The site on NrdH-redoxin considered here poses a problem of mixed chemistry. A strand running from K-bearing to aromatic residues sets charged and polar groups beside helices that expose hydrophobic side chains, so a binder must cover oily surface without leaving nearby charges unpartnered. The binder is an antibody Fv, numbered sequentially along each chain. All structures and binding effects described are computed, and none has been measured.

Target sequence: MCLAQRKKPSVDLKLLTKPECHLCAAAKQTMDEITSEYNIGWQEISTTDHPELAEQFAEEIPVLFINDKQRDFWVIDPARLRLMIEAGLES

Starting design: VH: QVQLQQPGAELVMPGASVKLSCKASGYSRSGQNMHWVKQRPGEGLEWIGEIYPLTDKINDNQKFKGKATLTVDKSSSTAYMQLSSLTSEDSAVYYCARESIDYYLSDALDYWGQGTSVTVSS VL: DIQMTQSPSSLSASLGGKVTITCKASQDINNLLAWYQHKPGKGPRLLIHYTSILQPGIPSRFSGSGSGRDYSFSISNLEPVDIATYYCLQEYSGYTFGAGTKLELK

The heavy chain forms the starting interface. Its CDR-H1 meets the target's Q56, F57, E60, K69, Q70 and F73, and CDR-H2 covers L53, F65, D68 and K69. CDR-H3 reaches the basic K8, K69 and R71 and the helix bearing R80, L83 and M84. Each candidate is compared with the working design, the best found up to that point.

## Candidate 1

For the binder carrying heavy-chain N33→A/D102→Y, predicted association is strongly disfavored relative to the working design. N33 in CDR-H1 lies against the target's K69, while D102 in CDR-H3 only grazes R80. The variant has no reliable pose. Lost cover over K69 or lost charge near R80 could be responsible.

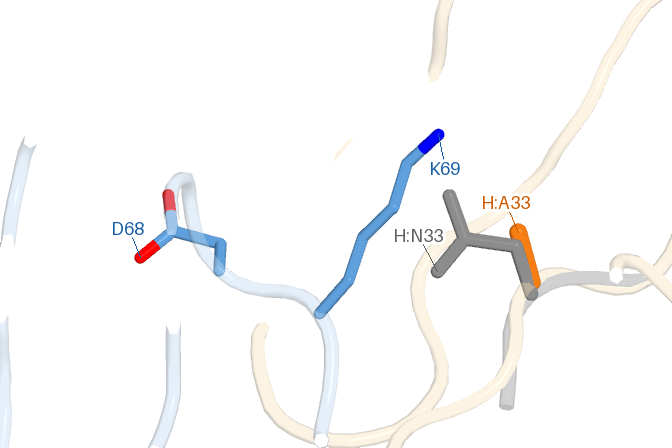
Heavy-chain N33→A laid onto the earlier pose, with the old side chain gray, the new one orange and target D68 and K69 blue. The close-ups each come from a single predicted structure, whose polar contacts are dashed; some don't hold up in repeat predictions, and the text doesn't count them.

## Candidate 2

Computed for heavy-chain L54→W/light-chain L32→F: essentially unaltered binding. In CDR-H2, tryptophan keeps leucine's contacts with target L53, F65 and D68, adds F57 and hydrogen-bonds to the D68 backbone. Light-chain F32 newly touches target S91, while heavy-chain Y104 loses M84. The site seems to accommodate a large ring, but the pair brings no net gain and is not kept.

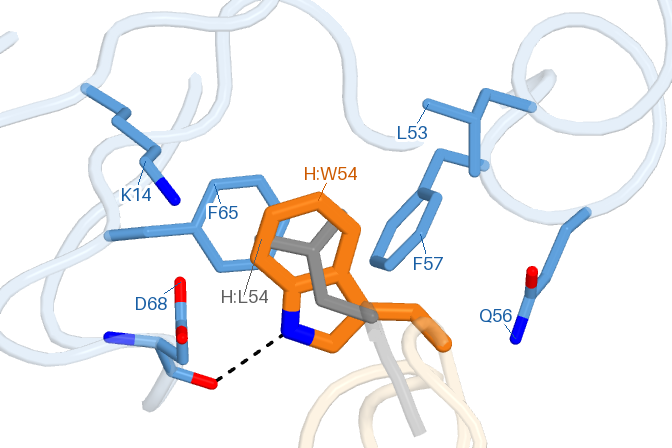
Heavy-chain L54→W with target L53, F57, F65 and D68.

## Candidate 3

Taken on its own, heavy-chain D107→L is predicted to disfavor binding. This CDR-H3 aspartate forms salt bridges with target K8, K69 and R71. Leucine still touches K69 and R71 but cannot offset their charge, the likely cause of the decline. The pose shifts, and new bonds to K69 from heavy-chain E50 and light-chain Y95 do not make up the loss.

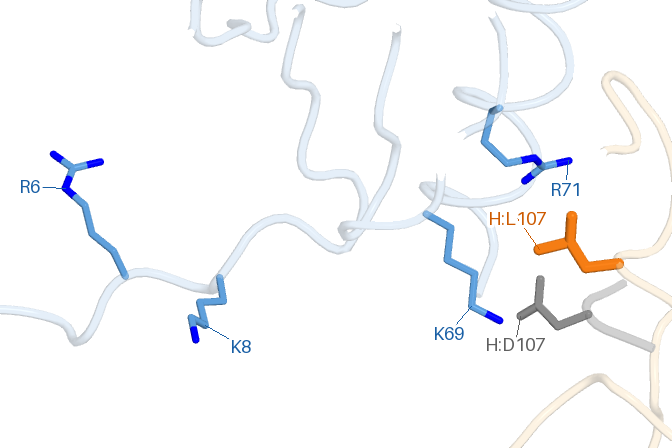
Heavy-chain D107→L with target K8, K69 and R71.

## Candidate 4

Once heavy-chain Y52→H is introduced, the modelled interaction weakens sharply. The CDR-H2 tyrosine rests against target D68 and K69, and with histidine no dependable pose emerges. A smaller, more polar ring apparently cannot replace tyrosine's broad face here.

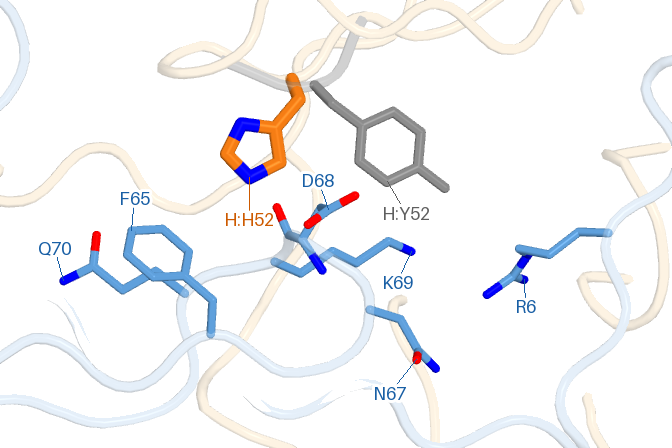
Heavy-chain Y52→H laid onto the earlier pose near target D68 and K69.

## Candidate 5

In the heavy-chain R29→Y/light-chain S93→P variant, predicted recognition is far poorer than in the working design. R29 in CDR-H1 contacts target Q70 and F73, and S93 in CDR-L3 brushes Q5 and R6. The variant's placement is uncertain. The ring may fit badly, or proline may distort its loop.

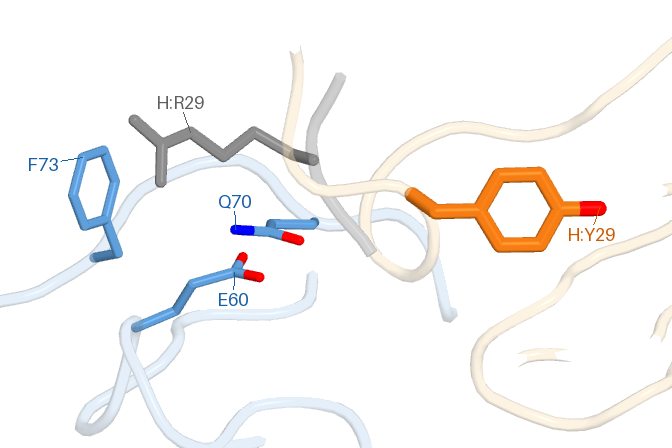
Heavy-chain R29→Y laid onto the earlier pose near target E60, Q70 and F73.

## Candidate 6

With heavy-chain Y52→V/N59→K, computed association is strongly disfavored, and no credible pose results. Valine removes the ring that covers target D68 and K69, while lysine adds charge at a CDR-H2 position with no steady contact. The result fits a need for tyrosine at 52, although the lysine may contribute.

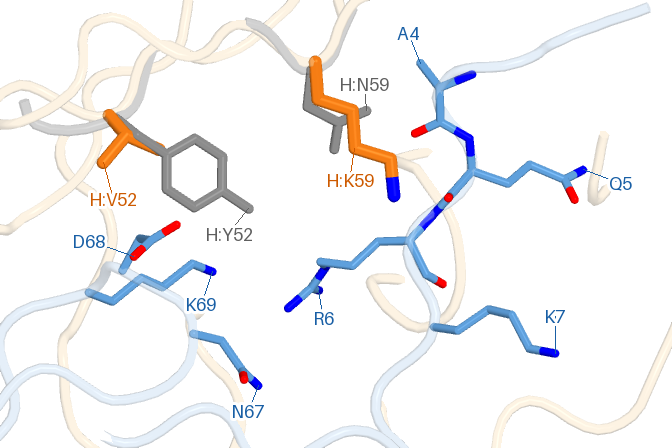
Heavy-chain Y52→V/N59→K laid onto the earlier pose near target R6, K7, D68 and K69.

## Candidate 7

Computed for light-chain S93→E: about the same binding. Serine skims target Q5 and R6, whereas glutamate lies against K7 without forming a salt bridge. This contact near the target's N-terminus seems to matter little, and serine stays.

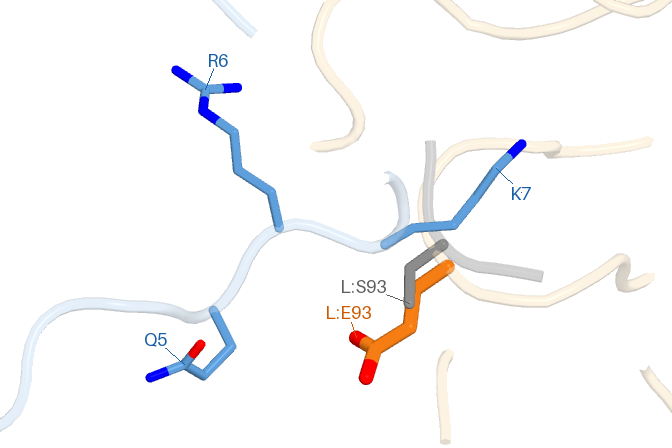
Light-chain S93→E with target Q5, R6 and K7.

## Candidate 8

Taken together, heavy-chain G31→Q/Y52→R are predicted to disfavor binding severely. The backbone of G31 in CDR-H1 hydrogen-bonds to target Q70, a close approach that a side chain could obstruct. Arginine at 52 would bring positive charge beside target K69. Either could explain why the complex finds no trustworthy arrangement.

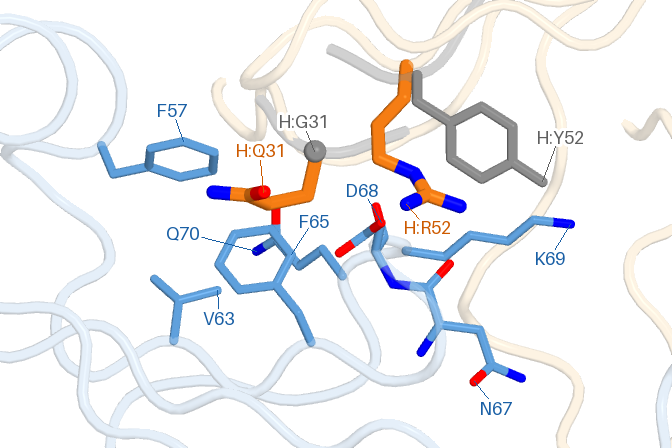
Heavy-chain G31→Q/Y52→R laid onto the earlier pose near target D68, K69 and Q70.

## Candidate 9

Once light-chain L32→D is introduced, the modelled interaction persists much as before. The CDR-L1 leucine has no steady contact, and aspartate gains a salt bridge with target K8. A peripheral ion pair may barely repay the cost of displacing water, and the swap is set aside.

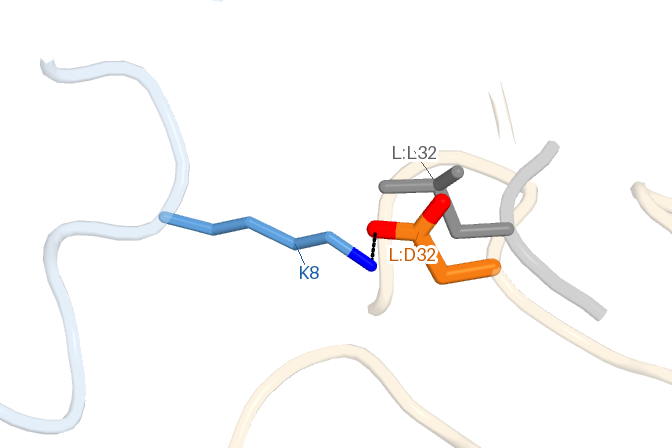
Light-chain L32→D with target K8.

## Candidate 10

In the heavy-chain Y52→G/E99→Y variant, predicted recognition is far poorer, with no reliable pose. Both original residues contact target K69, Y52 through packing and E99 in CDR-H3 also through a salt bridge. The lysine would lose cover and a counter-charge at once, so the two effects cannot be separated.

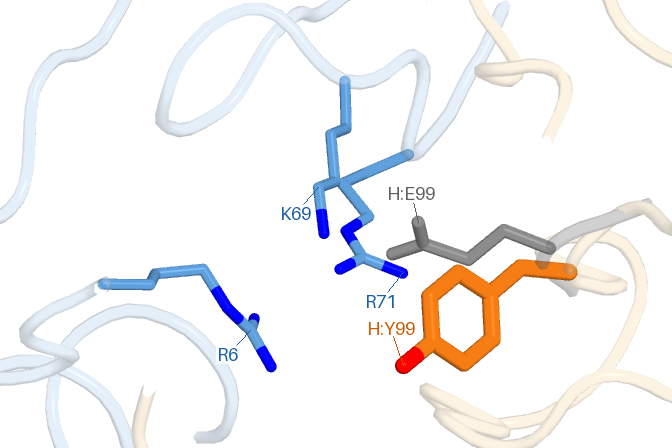
Heavy-chain E99→Y laid onto the earlier pose near target R6, K69 and R71.

## Candidate 11

For the binder carrying heavy-chain Y52→I/L54→G, computed association is strongly disfavored. Isoleucine replaces the ring beside target D68 and K69, and glycine removes the side chain covering L53 and F65. The pose is unresolved, plausibly because CDR-H2 gives up so much contact surface.

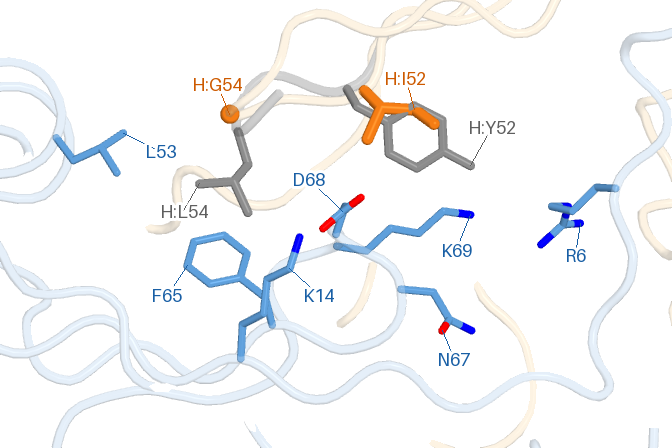
Heavy-chain Y52→I/L54→G laid onto the earlier pose near target L53, F65, D68 and K69.

## Candidate 12

Computed for heavy-chain L54→F/Y103→H: tighter binding. Phenylalanine retains target L53, F65 and D68 and extends to K14 and F57, while position 103 in CDR-H3 only grazes R71 with either residue. Heavy-chain E50 and light-chain Y95 gain bonds to K69, and the heavy-chain P53 backbone bonds to Q56, though R29 loses Q70.

Better filling of the hydrophobic patch is a plausible cause. However, tryptophan makes similar contacts in candidate 2 without a net gain, and neither swap is tested alone. Both enter the working design.

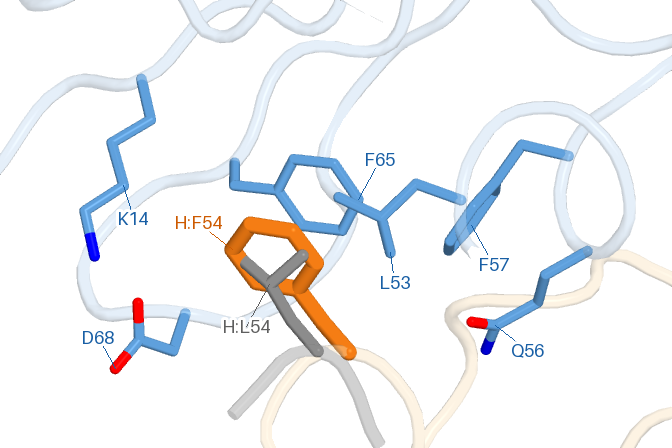
Heavy-chain L54→F with target K14, L53, F57, F65 and D68.

## Candidate 13

Taken together, heavy-chain M34→F/Y104→F are predicted to favor binding. Position 34 in CDR-H1 has no steady target contact before or after, and F104 in CDR-H3 meets R80, L83 and M84 just as tyrosine does. Heavy-chain L105 gains target L83, and R29 and the G31 backbone gain contacts with Q70. Removing a hydroxyl may suit the largely hydrophobic helix face, or F34 may settle its loop from within. Both swaps are carried forward.

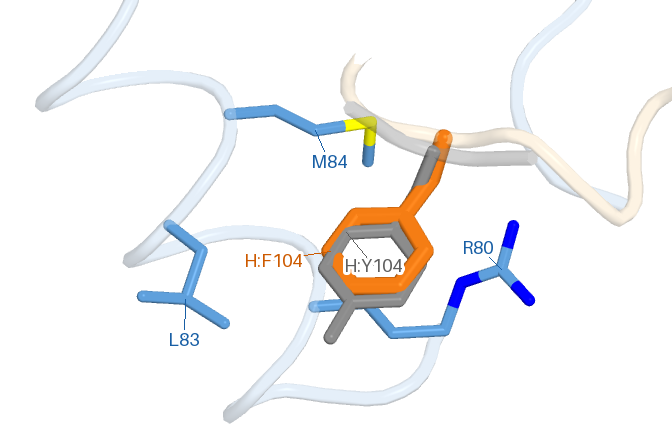
Heavy-chain Y104→F with target R80, L83 and M84.

## Candidate 14

Once heavy-chain N33→D/F104→Y are introduced, the modelled interaction weakens sharply. Yet D33 adds a salt bridge to target K69, Y104 keeps the same helix contacts, and the only contact lost is between heavy-chain R29 and target Q70. The contacts do not explain so large a decline. Another acid near heavy-chain E50 and E99 might crowd negative charge around one lysine, but the restored hydroxyl may share the blame.

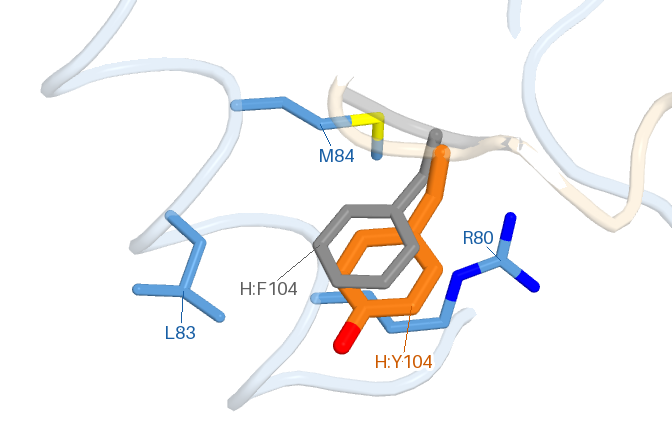
Heavy-chain F104→Y with target R80, L83 and M84.

## Candidate 15

In the heavy-chain R29→S variant, predicted recognition improves over the working design. Arginine lies against target Q70 and F73, whereas serine only brushes these and E60. The neighboring heavy-chain S30 gains a backbone hydrogen bond to Q70 and loses its bond to Q56, and F54 loses F57. A small residue may let CDR-H1 sit better against the target strand, an inference compatible with the tyrosine in candidate 5. Serine is retained.

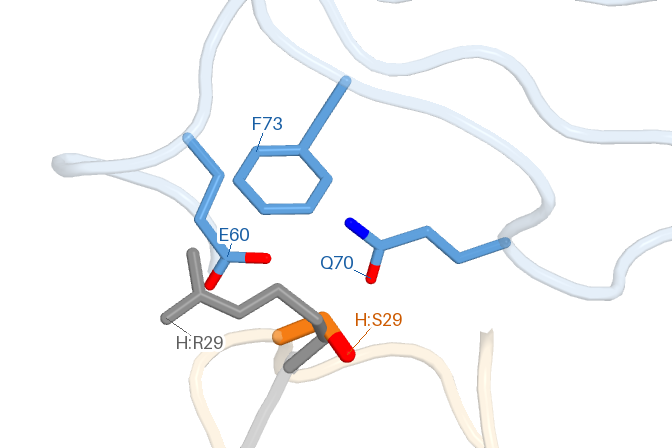
Heavy-chain R29→S with target E60, Q70 and F73.

## Candidate 16

With heavy-chain G31→Q alone, computed association is strongly disfavored. Glycine's backbone bonds to target Q70 disappear, and the binder adopts a different pose in which glutamine contacts A79 and R80 and bonds to R80 through its backbone. The original arrangement probably leaves no room for this side chain, or needs glycine's flexibility.

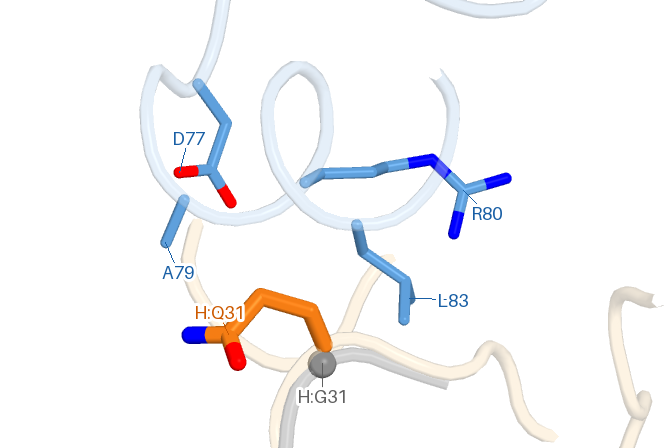
Heavy-chain G31→Q near target A79 and R80, with the old binder laid onto the new pose.

## Candidate 17

Computed for light-chain Q55→E: essentially unaltered binding. Neither residue at this CDR-L2 position makes steady contact with the target, so the added charge presumably finds no partner. Glutamine stays.

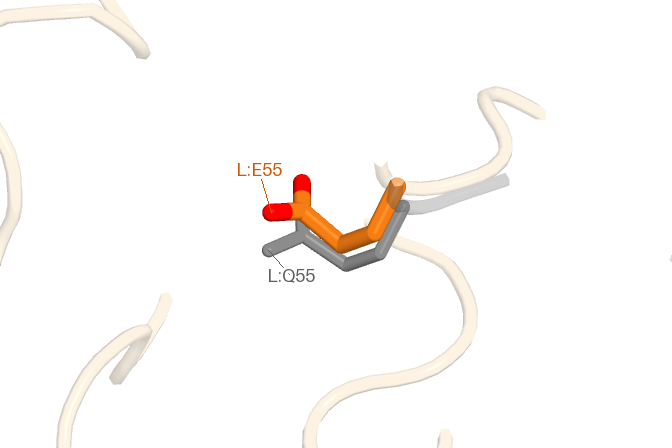
Light-chain Q55→E, with no target residue close enough to be drawn.

## Candidate 18

Taken together, heavy-chain N33→W/T55→P are predicted to disfavor binding severely, leaving no dependable pose. N33 contacts target K69, and T55 in CDR-H2 contacts D68. Tryptophan could crowd the lysine, and proline could reshape the loop carrying Y52 and F54.

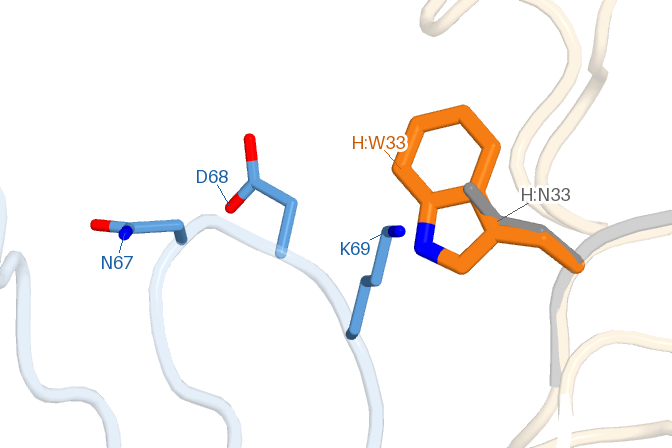
Heavy-chain N33→W laid onto the earlier pose near target N67, D68 and K69.

## What the target asks of a binder

The best design is candidate 15, which carries heavy-chain R29→S/M34→F/L54→F/Y103→H/Y104→F and an unchanged light chain. Its modelled interface is confident, and it is predicted to bind far better than the starting design.

Final design: VH: QVQLQQPGAELVMPGASVKLSCKASGYSSSGQNFHWVKQRPGEGLEWIGEIYPFTDKINDNQKFKGKATLTVDKSSSTAYMQLSSLTSEDSAVYYCARESIDHFLSDALDYWGQGTSVTVSS VL: DIQMTQSPSSLSASLGGKVTITCKASQDINNLLAWYQHKPGKGPRLLIHYTSILQPGIPSRFSGSGSGRDYSFSISNLEPVDIATYYCLQEYSGYTFGAGTKLELK

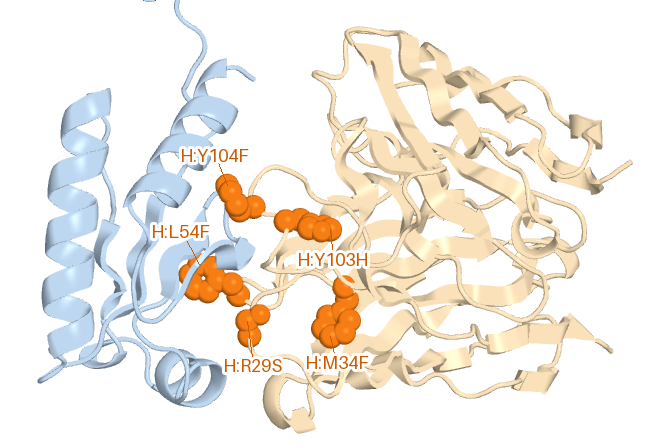
The final complex, with the target pale blue, the binder pale orange and side chains that differ from the start as orange spheres.

The predictions favor a heavy-chain interface centered on target D68 through R71. Heavy-chain E50, E99 and D107 pair with K69, D107 also with R71, and K57 with D68. Tyrosine at 52 and asparagine at 33 cover K69, and every candidate altering either fares far worse, though only Y52→H is tested alone. Against target Q70, the preference is for backbone bonding from heavy-chain S30 and G31, with a small serine at 29.

On either side, the favored design places heavy-chain F54 over target L53 and F65, and F104 with L105 over L83 and M84. Both phenylalanines arrive with partner swaps, so their individual value remains an inference.

The predictions argue against replacing heavy-chain Y52, putting a long side chain on G31 or exchanging the charge of D107 for a hydrophobic group. They give no reward to the peripheral light-chain contacts tried, and an extra salt bridge does not by itself signal a better design.